# Mutating a minibinder against a Tat pathway signal sequence domain protein

How does a small protein grip a surface made mostly of β-strands? Polar groups that give up water need new partners, while side chains must fit among hydrophobic and charged neighbours. That is the problem posed by this site on a Tat pathway signal sequence domain protein from Alphaproteobacteria.

Target sequence: MRRLASGVAGAVLAAGLTAGLAAGAQAEGKSAINIELNKLEPLEGSCRAYFVVRPEGSTEYKAFNMELLVFDTGGIIQKWLAIDAAPLRAGKTSVKLFDVSGVACDKIGSILLNDVTACADAAGDIAGCVDRINPSSKAKATFYK

Starting binder, 82 residues: DYHVRYAVDLEGKEKSYEILKDYAPSKSTAYSEAVKLEAEIERYGLSPEQRARAREIVREKLRETGSVEEAVEAAIEYIRSL

Folding the sequences together gives this model.
Amino acid sequence: MRRLASGVAGAVLAAGLTAGLAAGAQAEGKSAINIELNKLEPLEGSCRAYFVVRPEGSTEYKAFNMELLVFDTGGIIQKWLAIDAAPLRAGKTSVKLFDVSGVACDKIGSILLNDVTACADAAGDIAGCVDRINPSSKAKATFYK
Amino acid sequence: DYHVRYAVDLEGKEKSYEILKDYAPSKSTAYSEAVKLEAEIERYGLSPEQRARAREIVREKLRETGSVEEAVEAAIEYIRSL
């Protein structure tokens, strides 16, 4: 048997290498939602939080509620809150403003995204929306999950 | 969406969710409508009596229509009339 026919197996190995590039399935599962705590604006005895929300991908979120814990500068829970950030339009950056009563901005040390309690598109509820969120902050307070 | 909204306390959200949950087509709808109502309660600084009245309007409208959206809108109309 001549080694010539055996050498064509190398071409099959090259095709196998090309197929290996298709194994990048990590990008396929879920679209990120980037949420930045952009500003804390002092009000009389309250604080206005500005969230810049940038959903990636094609999902149109018609329901989107976040459960937040507000910690003071000493790390003590001050508020356990819900906010309605819906709708989130596919690929559209938006700014969502929320007034937090009874907490001064300079007393807020951090905000924890504890849960997403409503998350849905036109087809119904979406599971695992906390995993989609990439929190960040430009304010003095941190925003994390 | 550029309108200011209100963060709501967990207790108020759960009270309104309990009223809506058996009429809502999904958990997300019940929570979304609960937060929508409680945000208006917070925005207008309702007294305890006014909060109880707003929630009773929700119950009454649910019995009439079976619609969580119509029930919450009826309560919001009451709140805005105060």
């Amino acid at each position: 048997m001549r080694r010539l026919a055996s050498g064509v197996a190398g071409a099959v190995l090259a095709a196998g290498l090309t197929a290996g590039l298709a194994a990048g399935a990590q990008a396929e599962g879920k679209s990120a939602i980037n949420i930045e705590l952009n500003k804390l604006e002092p009000l009389e005895g309250s604080c206005r939080a500005y969230f810049v929300v940038r959903p990636e991908g094609s999902t149109e979120y018609k329901a989107f509620n976040m459960e937040l814990l507000v910690f003071d500068t000493g790390g003590i829970i001050q508020k356990w809150l819900a906010i309605d950030a819906a709708p989130l339009r596919a690929g559209k950056t938006s700014v969502k403003l929320f007034d937090v009563s009874g907490v001064a901005c300079d007393k807020i040390g951090s905000i924890l995204l504890n849960d997403v309690t409503a998350c849905a598109d036109a087809a119904g509820d979406i599971a695992g929306c906390v995993d989609r969120i990439n929190p960040s902050s430009k304010a003095k307070a941190t925003f994390y999950k | 969406d550029y309108h200011v909204r209100y963060a709501v306390d967990l207790e108020g959200k759960e009270k309104s969710y309990e009223i809506l949950k058996d009429y809502a087509p999904s958990k997300s709808t019940a929570y979304s409508e609960a937060v929508k109502l409680e945000a208006e309660i917070e925005r207008y600084g309702l007294s305890p009596e006014q909060r109880a009245r707003a929630r009773e309007i929700v119950r009454e409208k649910l019995r009439e229509t079976g619609s969580v959206e119509e029930a919450v809108e009826a309560a919001i109309e009451y709140i805005r009339s105060l």

All structures and outcomes here are computed predictions, judged at the interface, rather than measurements. Each variant is made from, and compared with, the working design, meaning the best so far. Mutated residues belong to the binder, and the residues they touch belong to the target.

## Glutamine in place of Arg5

Problem: Arg5, in the binder's opening loop, pairs its backbone with target Leu97 and Asp99 and rests on Phe98. Its side chain hydrogen-bonds to the Asp84 and Ala86 backbones but lies near positive Lys96. What does neutral glutamine do here?

Solution: Predicted binding is weaker. The like-charge pairing disappears, but so does the Ala86 bond, which may matter more.

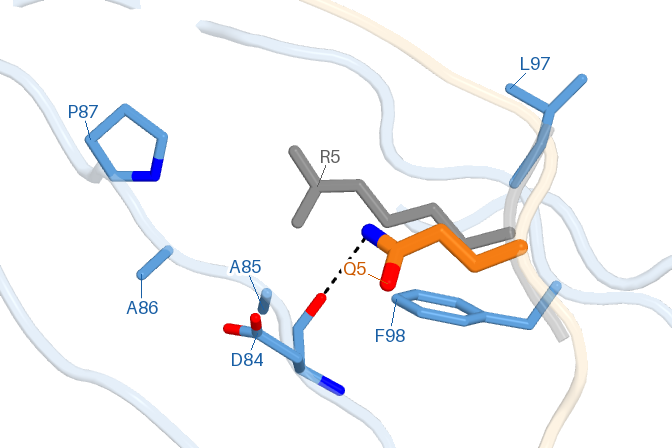
Glutamine (orange) in place of Arg5 (gray), with target residues including Asp84, Ala86 and Phe98 in blue. The close-ups each come from a single predicted structure, whose polar contacts are dashed; the text follows the consensus of the predictions, so the two can differ.

## Valine in place of Ala7, glutamate of Leu10, arginine of Tyr31, lysine of Gly45

Problem: Loop residue Ala7 touches target Leu81, Leu10 in helix 1 meets Trp80, and Tyr31 in helix 2 meets Thr117. Gly45 has no steady partner. How do extra bulk and charge fare?

Solution: The variant ranks far lower and has no reliable placement on the target, so contacts cannot identify a culprit.

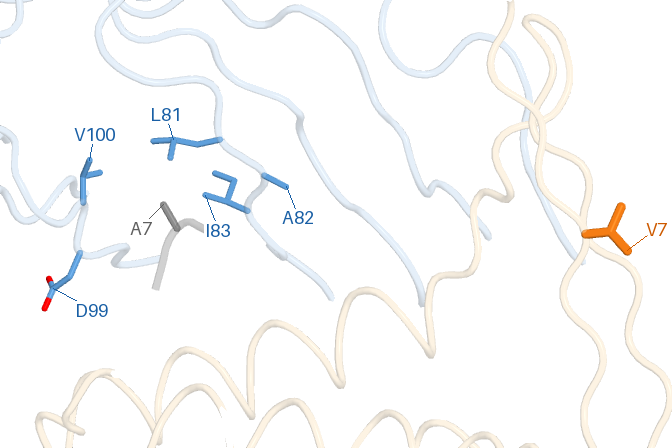
Valine in place of Ala7, overlaid on the earlier pose, near target Leu81 and Asp99.

## Leucine in place of Val4, glutamine of Arg5, phenylalanine of Tyr6, tyrosine of Glu42

Problem: Flanking Arg5, Val4 touches target Arg48, Leu97 and Asp99, and Tyr6 touches Asp99. Glu42 in helix 2 hydrogen-bonds to Ser101. What happens when all four change?

Solution: Predicted binding is much weaker, and the bound arrangement is uncertain. Glutamine alone costs less, suggesting that the other mutations add to the harm.

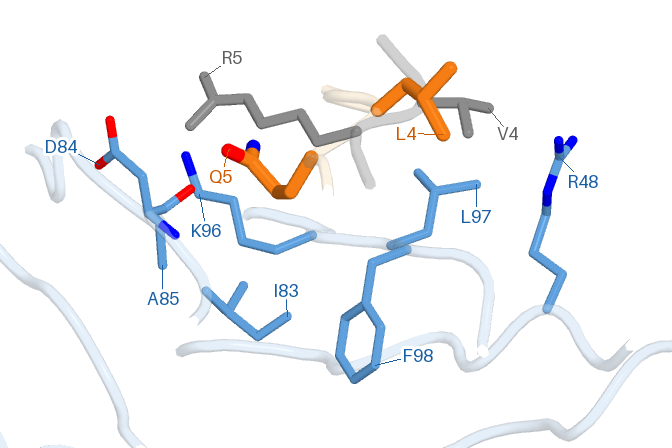
Glutamine in place of Arg5 and leucine in place of Val4, near target Arg48, Asp84 and Leu97.

## Phenylalanine in place of Tyr2, methionine of Tyr31, glutamate of Ser32, alanine of Glu42

Problem: Loop residue Tyr2 lies against target Val95. Along helix 2, Tyr31 meets Thr117, Ser32 grazes Ala63, Asn65 and Ala118, and Glu42 bonds to Ser101. How does this resurfacing fare?

Solution: It is predicted to be severely damaging. Alanine cannot keep the Ser101 bond, but without a dependable complex the cause stays open.

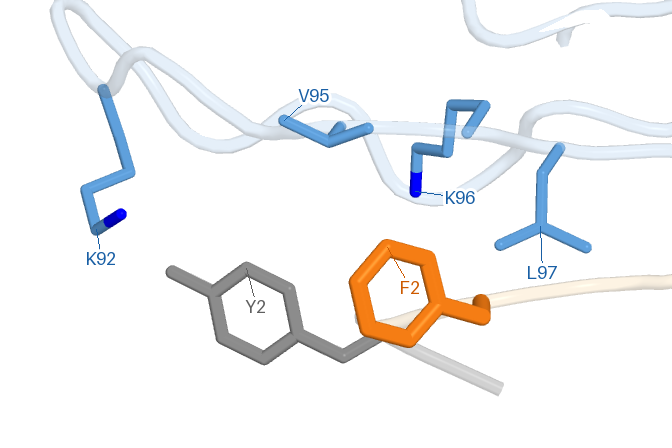
Phenylalanine in place of Tyr2, near target Val95 and Leu97.

## Asparagine in place of Ser26

Problem: Ser26, in the loop before helix 2, only brushes target Asp125. What does a longer polar side chain offer?

Solution: The variant ranks lower. Asparagine does settle against Asp125, so the contacts alone do not explain the decline.

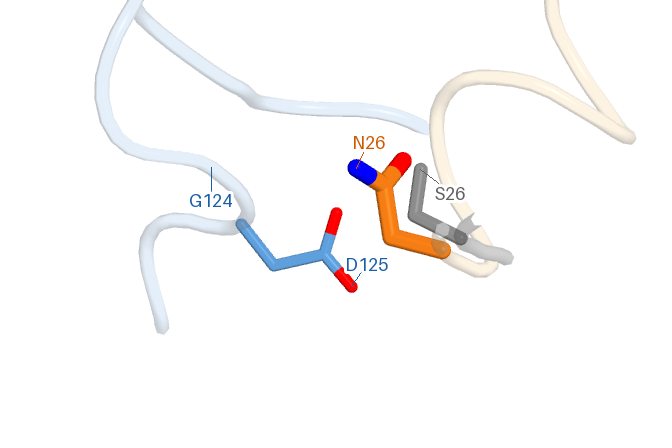
Asparagine in place of Ser26, near target Gly124 and Asp125.

## Tyrosine in place of Ser28

Problem: Ser28 in helix 2 sits against target Ala118 and hydrogen-bonds to Asp125 and the Cys119 backbone. What if its hydroxyl moves onto a ring?

Solution: This is expected to be a much weaker binder, with no clear docking position. Tyrosine probably overfills the space and carries its hydroxyl beyond serine's partners.

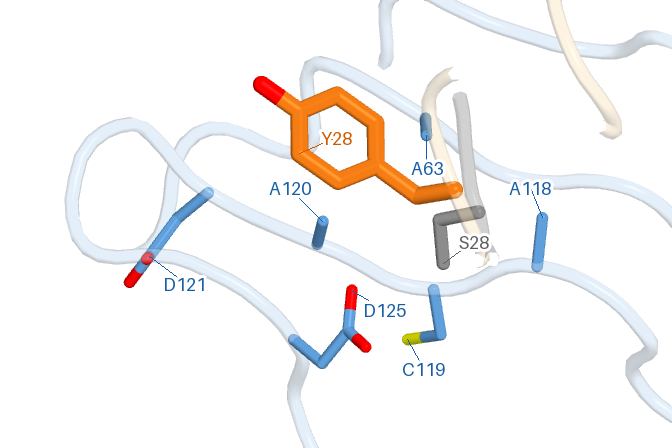
Tyrosine in place of Ser28, near target Ala118, Cys119 and Asp125.

## Isoleucine in place of Leu10

Problem: Leu10 in helix 1 leans on target Trp80, and their backbones hydrogen-bond. Does moving the side chain's branch point matter?

Solution: The mutation is predicted to improve binding greatly, and this variant becomes the working design. Isoleucine keeps the Trp80 interactions and also contacts target Glu67. Since the two residues are isomers, a better-fitting shape is the likely reason.

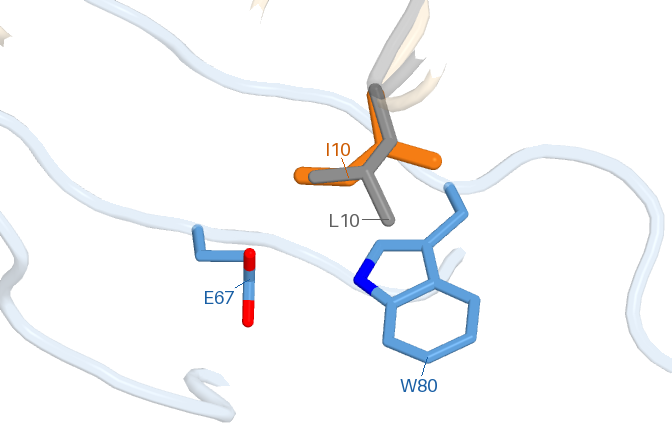
Isoleucine in place of Leu10, near target Glu67 and Trp80.

## Tryptophan in place of Val8, isoleucine of Asp9, tyrosine of Ile10, glutamine of Tyr31

Problem: Loop residue Val8 pairs backbones with target Ala82, while Asp9 now only skims Lys79, Trp80 and Leu81. Ile10 touches Glu67 and Trp80, and Tyr31 touches Thr117. How does a bulkier face fare?

Solution: Predicted binding is far weaker, with no trustworthy placement. The new rings may crowd the target strand, though no mutation is tested separately.

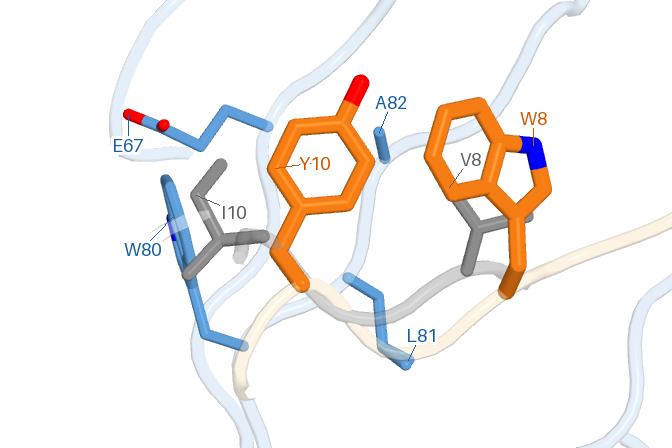
Tryptophan in place of Val8 and tyrosine in place of Ile10, near target Glu67, Trp80 and Ala82.

## Alanine in place of Val8, serine of Lys27, tyrosine of Ser28, arginine of Tyr31

Problem: Val8 rests on target Ala82. In helix 2, Lys27 grazes Thr117 and Asp125, Ser28 bonds to Cys119 and Asp125, and Tyr31 meets Thr117. How does tyrosine at 28 behave in new company?

Solution: The variant ranks far lower and its position is unresolved. That tyrosine could suffice, given its effect alone.

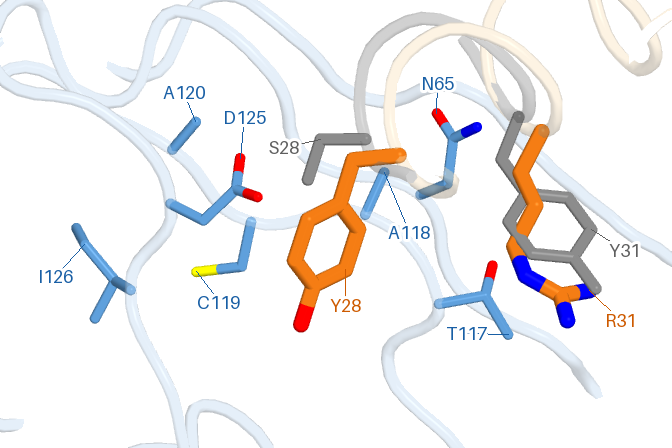
Tyrosine in place of Ser28 and arginine in place of Tyr31, near target Thr117, Cys119 and Asp125.

## Glutamine in place of Arg5, alongside Ile10

Problem: Arg5 still reaches the backbones of target Asp84 and Ala86. What does glutamine do now that the binder carries Ile10?

Solution: It is predicted to impair binding. The Ala86 bond goes again, as does a bond from the binder's Ser28 backbone to target Asp125. Both losses plausibly contribute.

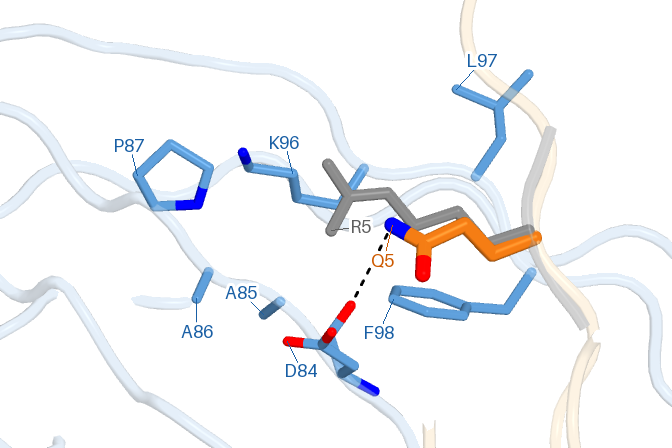
Glutamine in place of Arg5, near target Asp84, Ala86 and Lys96.

## Glycine in place of Arg5, arginine of Tyr6, lysine of Ile10, arginine of Tyr31

Problem: Arg5 lies against target Phe98, Tyr6 against Asp99, Ile10 against Glu67 and Trp80, and Tyr31 against Thr117. Does more positive charge suit these partly acidic surroundings?

Solution: The combination is predicted to be highly damaging, and no credible complex emerges. Glycine might loosen the loop, but its share is unknown.

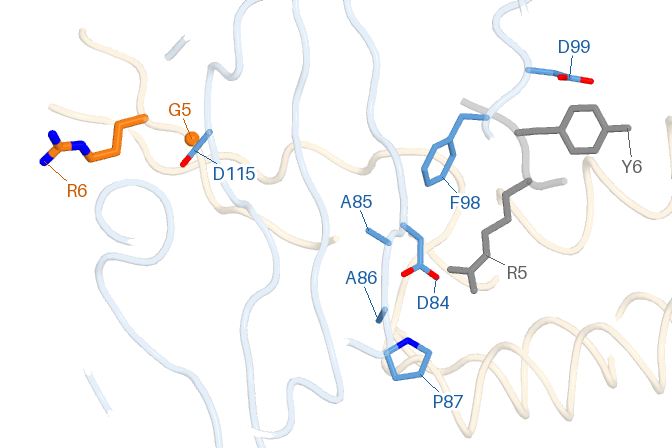
Glycine in place of Arg5 and arginine in place of Tyr6, overlaid on the earlier pose, near target Asp84, Phe98 and Asp99.

## Leucine in place of Tyr2, lysine of Ala7, aspartate of Val8, phenylalanine of Tyr31

Problem: Tyr2 now touches target Leu97, while Ala7 meets Leu81, Val8 meets Ala82 and Tyr31 meets Thr117. What follows when the loop gains charges?

Solution: Predicted binding is much weaker, and the geometry is uncertain. Burying charges against nonpolar side chains is one possible cost.

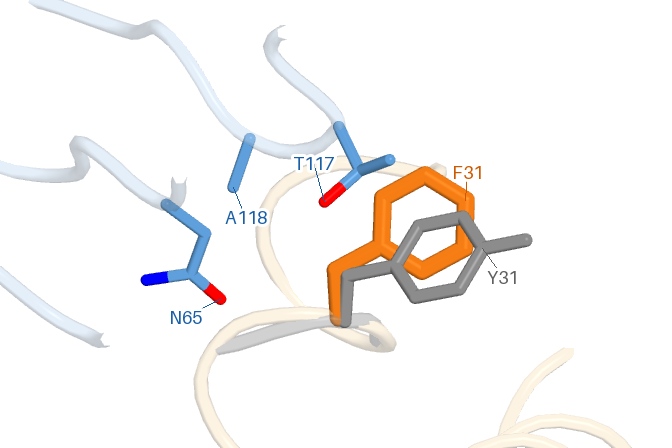
Phenylalanine in place of Tyr31, overlaid on the earlier pose, near target Asn65 and Thr117.

## Methionine in place of Arg5, threonine of Ile10 and Ser32, lysine of Val35

Problem: Arg5 bonds to target Asp84 and Ala86, and Ile10 touches Glu67 and Trp80. In helix 2, Ser32 skims the surface and Val35 rests on Asp84. How does redistributing polarity fare?

Solution: The variant ranks far lower, and the binder shifts. Met5 nestles among target Ile83, Ala85 and Phe98, but lacks arginine's side-chain bonds and the Asp99 backbone pairing. Thr10 loses Glu67, and neither Thr32 nor Lys35 finds a steady partner. New bonds from binder His3 apparently cannot compensate.

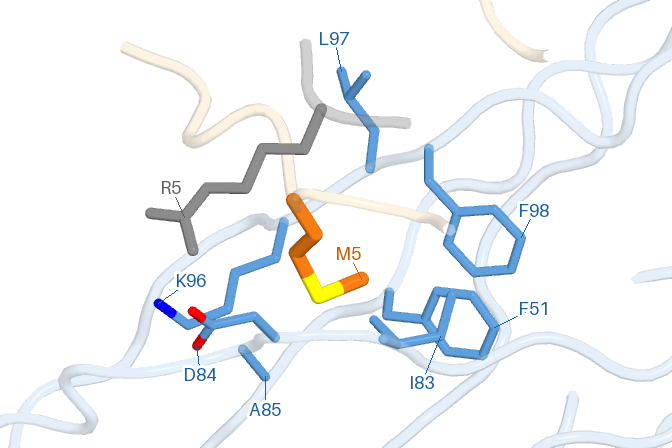
Methionine in place of Arg5, near target Ile83, Ala85 and Phe98.

## Alanine in place of Val8, threonine of Ser28, leucine of Val35, aspartate of Glu42

Problem: Val8 touches target Ala82 and Val35 touches Asp84, while Ser28 bonds to Cys119 and Asp125, and Glu42 to Ser101. What if sizes change but chemistry stays similar?

Solution: A far weaker binder is expected, with no well-defined bound position. At least one of these sites probably needs a precise fit.

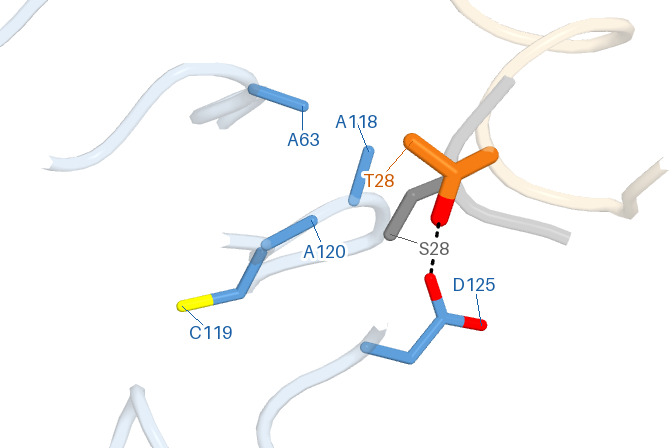
Threonine in place of Ser28, near target Ala118, Cys119 and Asp125.

## Glycine in place of Ala7

Problem: Ala7 touches target Leu81 and pairs backbones with Asp99. What does removing its methyl group do?

Solution: Predicted binding is weaker. The backbone bond survives, but the Leu81 contact vanishes. Lost packing and greater loop flexibility are likely causes.

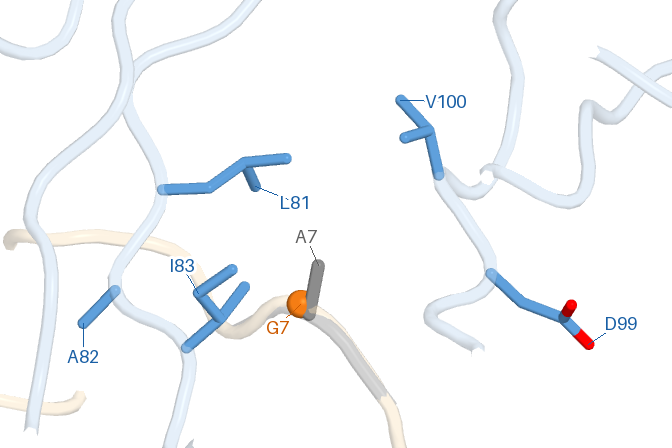
Glycine in place of Ala7, near target Leu81 and Asp99.

## Isoleucine in place of Tyr2, glutamine of Tyr31, phenylalanine of Ser32, arginine of Val35

Problem: Tyr2 meets target Leu97, Tyr31 meets Thr117, Ser32 brushes Asn65 and Val35 touches Asp84. How does the target receive this reshaped face?

Solution: The mutations are predicted to impair binding severely. The binder moves, leaving Gln31 and Phe32 without steady contacts and Arg35 just grazing Asp84. Binder Asp1 gains a salt bridge to target Arg89, but Arg5 loses its hold on Phe98 and Asp99. A poorly seated helix may be disturbing the loop.

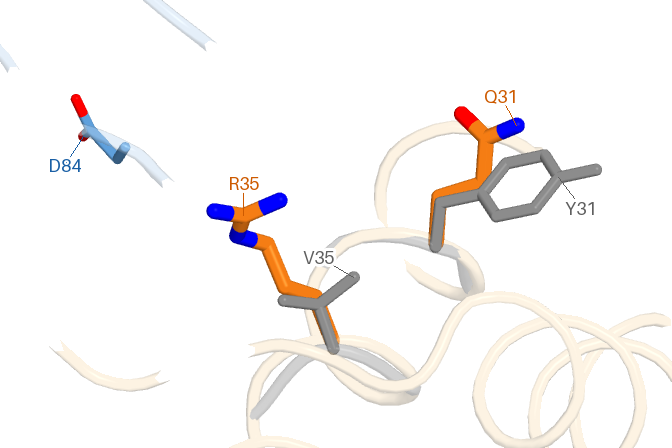
Arginine in place of Val35 and glutamine in place of Tyr31, with target Asp84 and the old binder overlaid on the new pose.

## Glutamine in place of Arg5, lysine of Ile10, glutamate of Lys13 and Ala52

Problem: Arg5 bonds to target Asp84 and Ala86, and Ile10 touches Glu67 and Trp80. Lys13 in helix 1 rests on Ala82 and forms a salt bridge with Glu67. Ala52 in helix 3 has no steady partner. What does rearranging the charges do?

Solution: The combination is predicted to be advantageous and becomes the working design. Lys10 keeps isoleucine's contacts and takes over the Glu67 salt bridge, while Glu13 still touches Ala82. Gln5 loses arginine's side-chain bonds but retains the backbone pairing and Phe98 contact. The backbone of binder Tyr31 gains a bond to target Asn65.

Lysine may suit position 10 because it offers a hydrocarbon stem to Trp80 and a charge to Glu67. Still, no mutation can take sole credit: that lysine also appears in a much lower-ranked variant, and Gln5 alone is unfavourable.

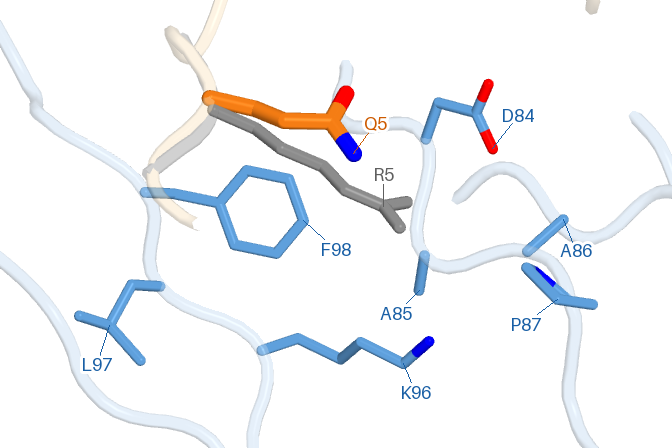
Glutamine in place of Arg5, near target Asp84, Leu97 and Phe98.

## What this target wants from a binder

That last variant is the best overall and ranks far higher than the start, with a confidently predicted interface. It carries glutamine in place of Arg5, lysine in place of Leu10, and glutamate in place of both Lys13 and Ala52.

Final binder: DYHVQYAVDKEGEEKSYEILKDYAPSKSTAYSEAVKLEAEIERYGLSPEQRERAREIVREKLRETGSVEEAVEAAIEYIRSL

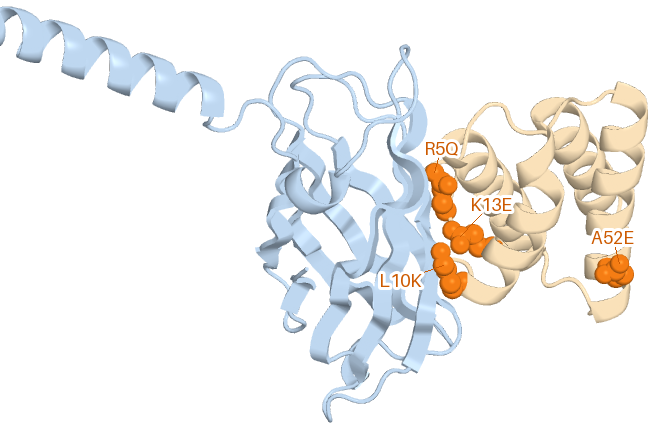
The whole final complex, with the target pale blue, the binder pale orange and side chains that differ from the start as orange spheres.

The predictions favor a binder whose backbone at positions 5, 7, 8 and 10 pairs with the target's strands at Leu97, Asp99, Ala82 and Trp80. Position 7 prefers alanine to glycine, and the best designs keep valine at 4 and 8 and tyrosine at 6. Position 5 prefers arginine in a direct comparison, though glutamine serves in the final combination. Position 10 favors a side chain that reaches both Trp80 and Glu67: isoleucine, or lysine with its accompanying mutations.

On helix 2, the predictions favor a small serine at 28, bonding to target Cys119 and Asp125. Aromatic Tyr31, nonpolar Val35 and hydrogen-bonding Glu42 complete the binder's face, although they change only in groups, so their individual worth is uncertain.

The predictions argue against tyrosine at 28, asparagine at 26 and glycine at 7. More tentatively, they discourage bulk or charge at 7 and 8, and reshaping several helix 2 contacts at once.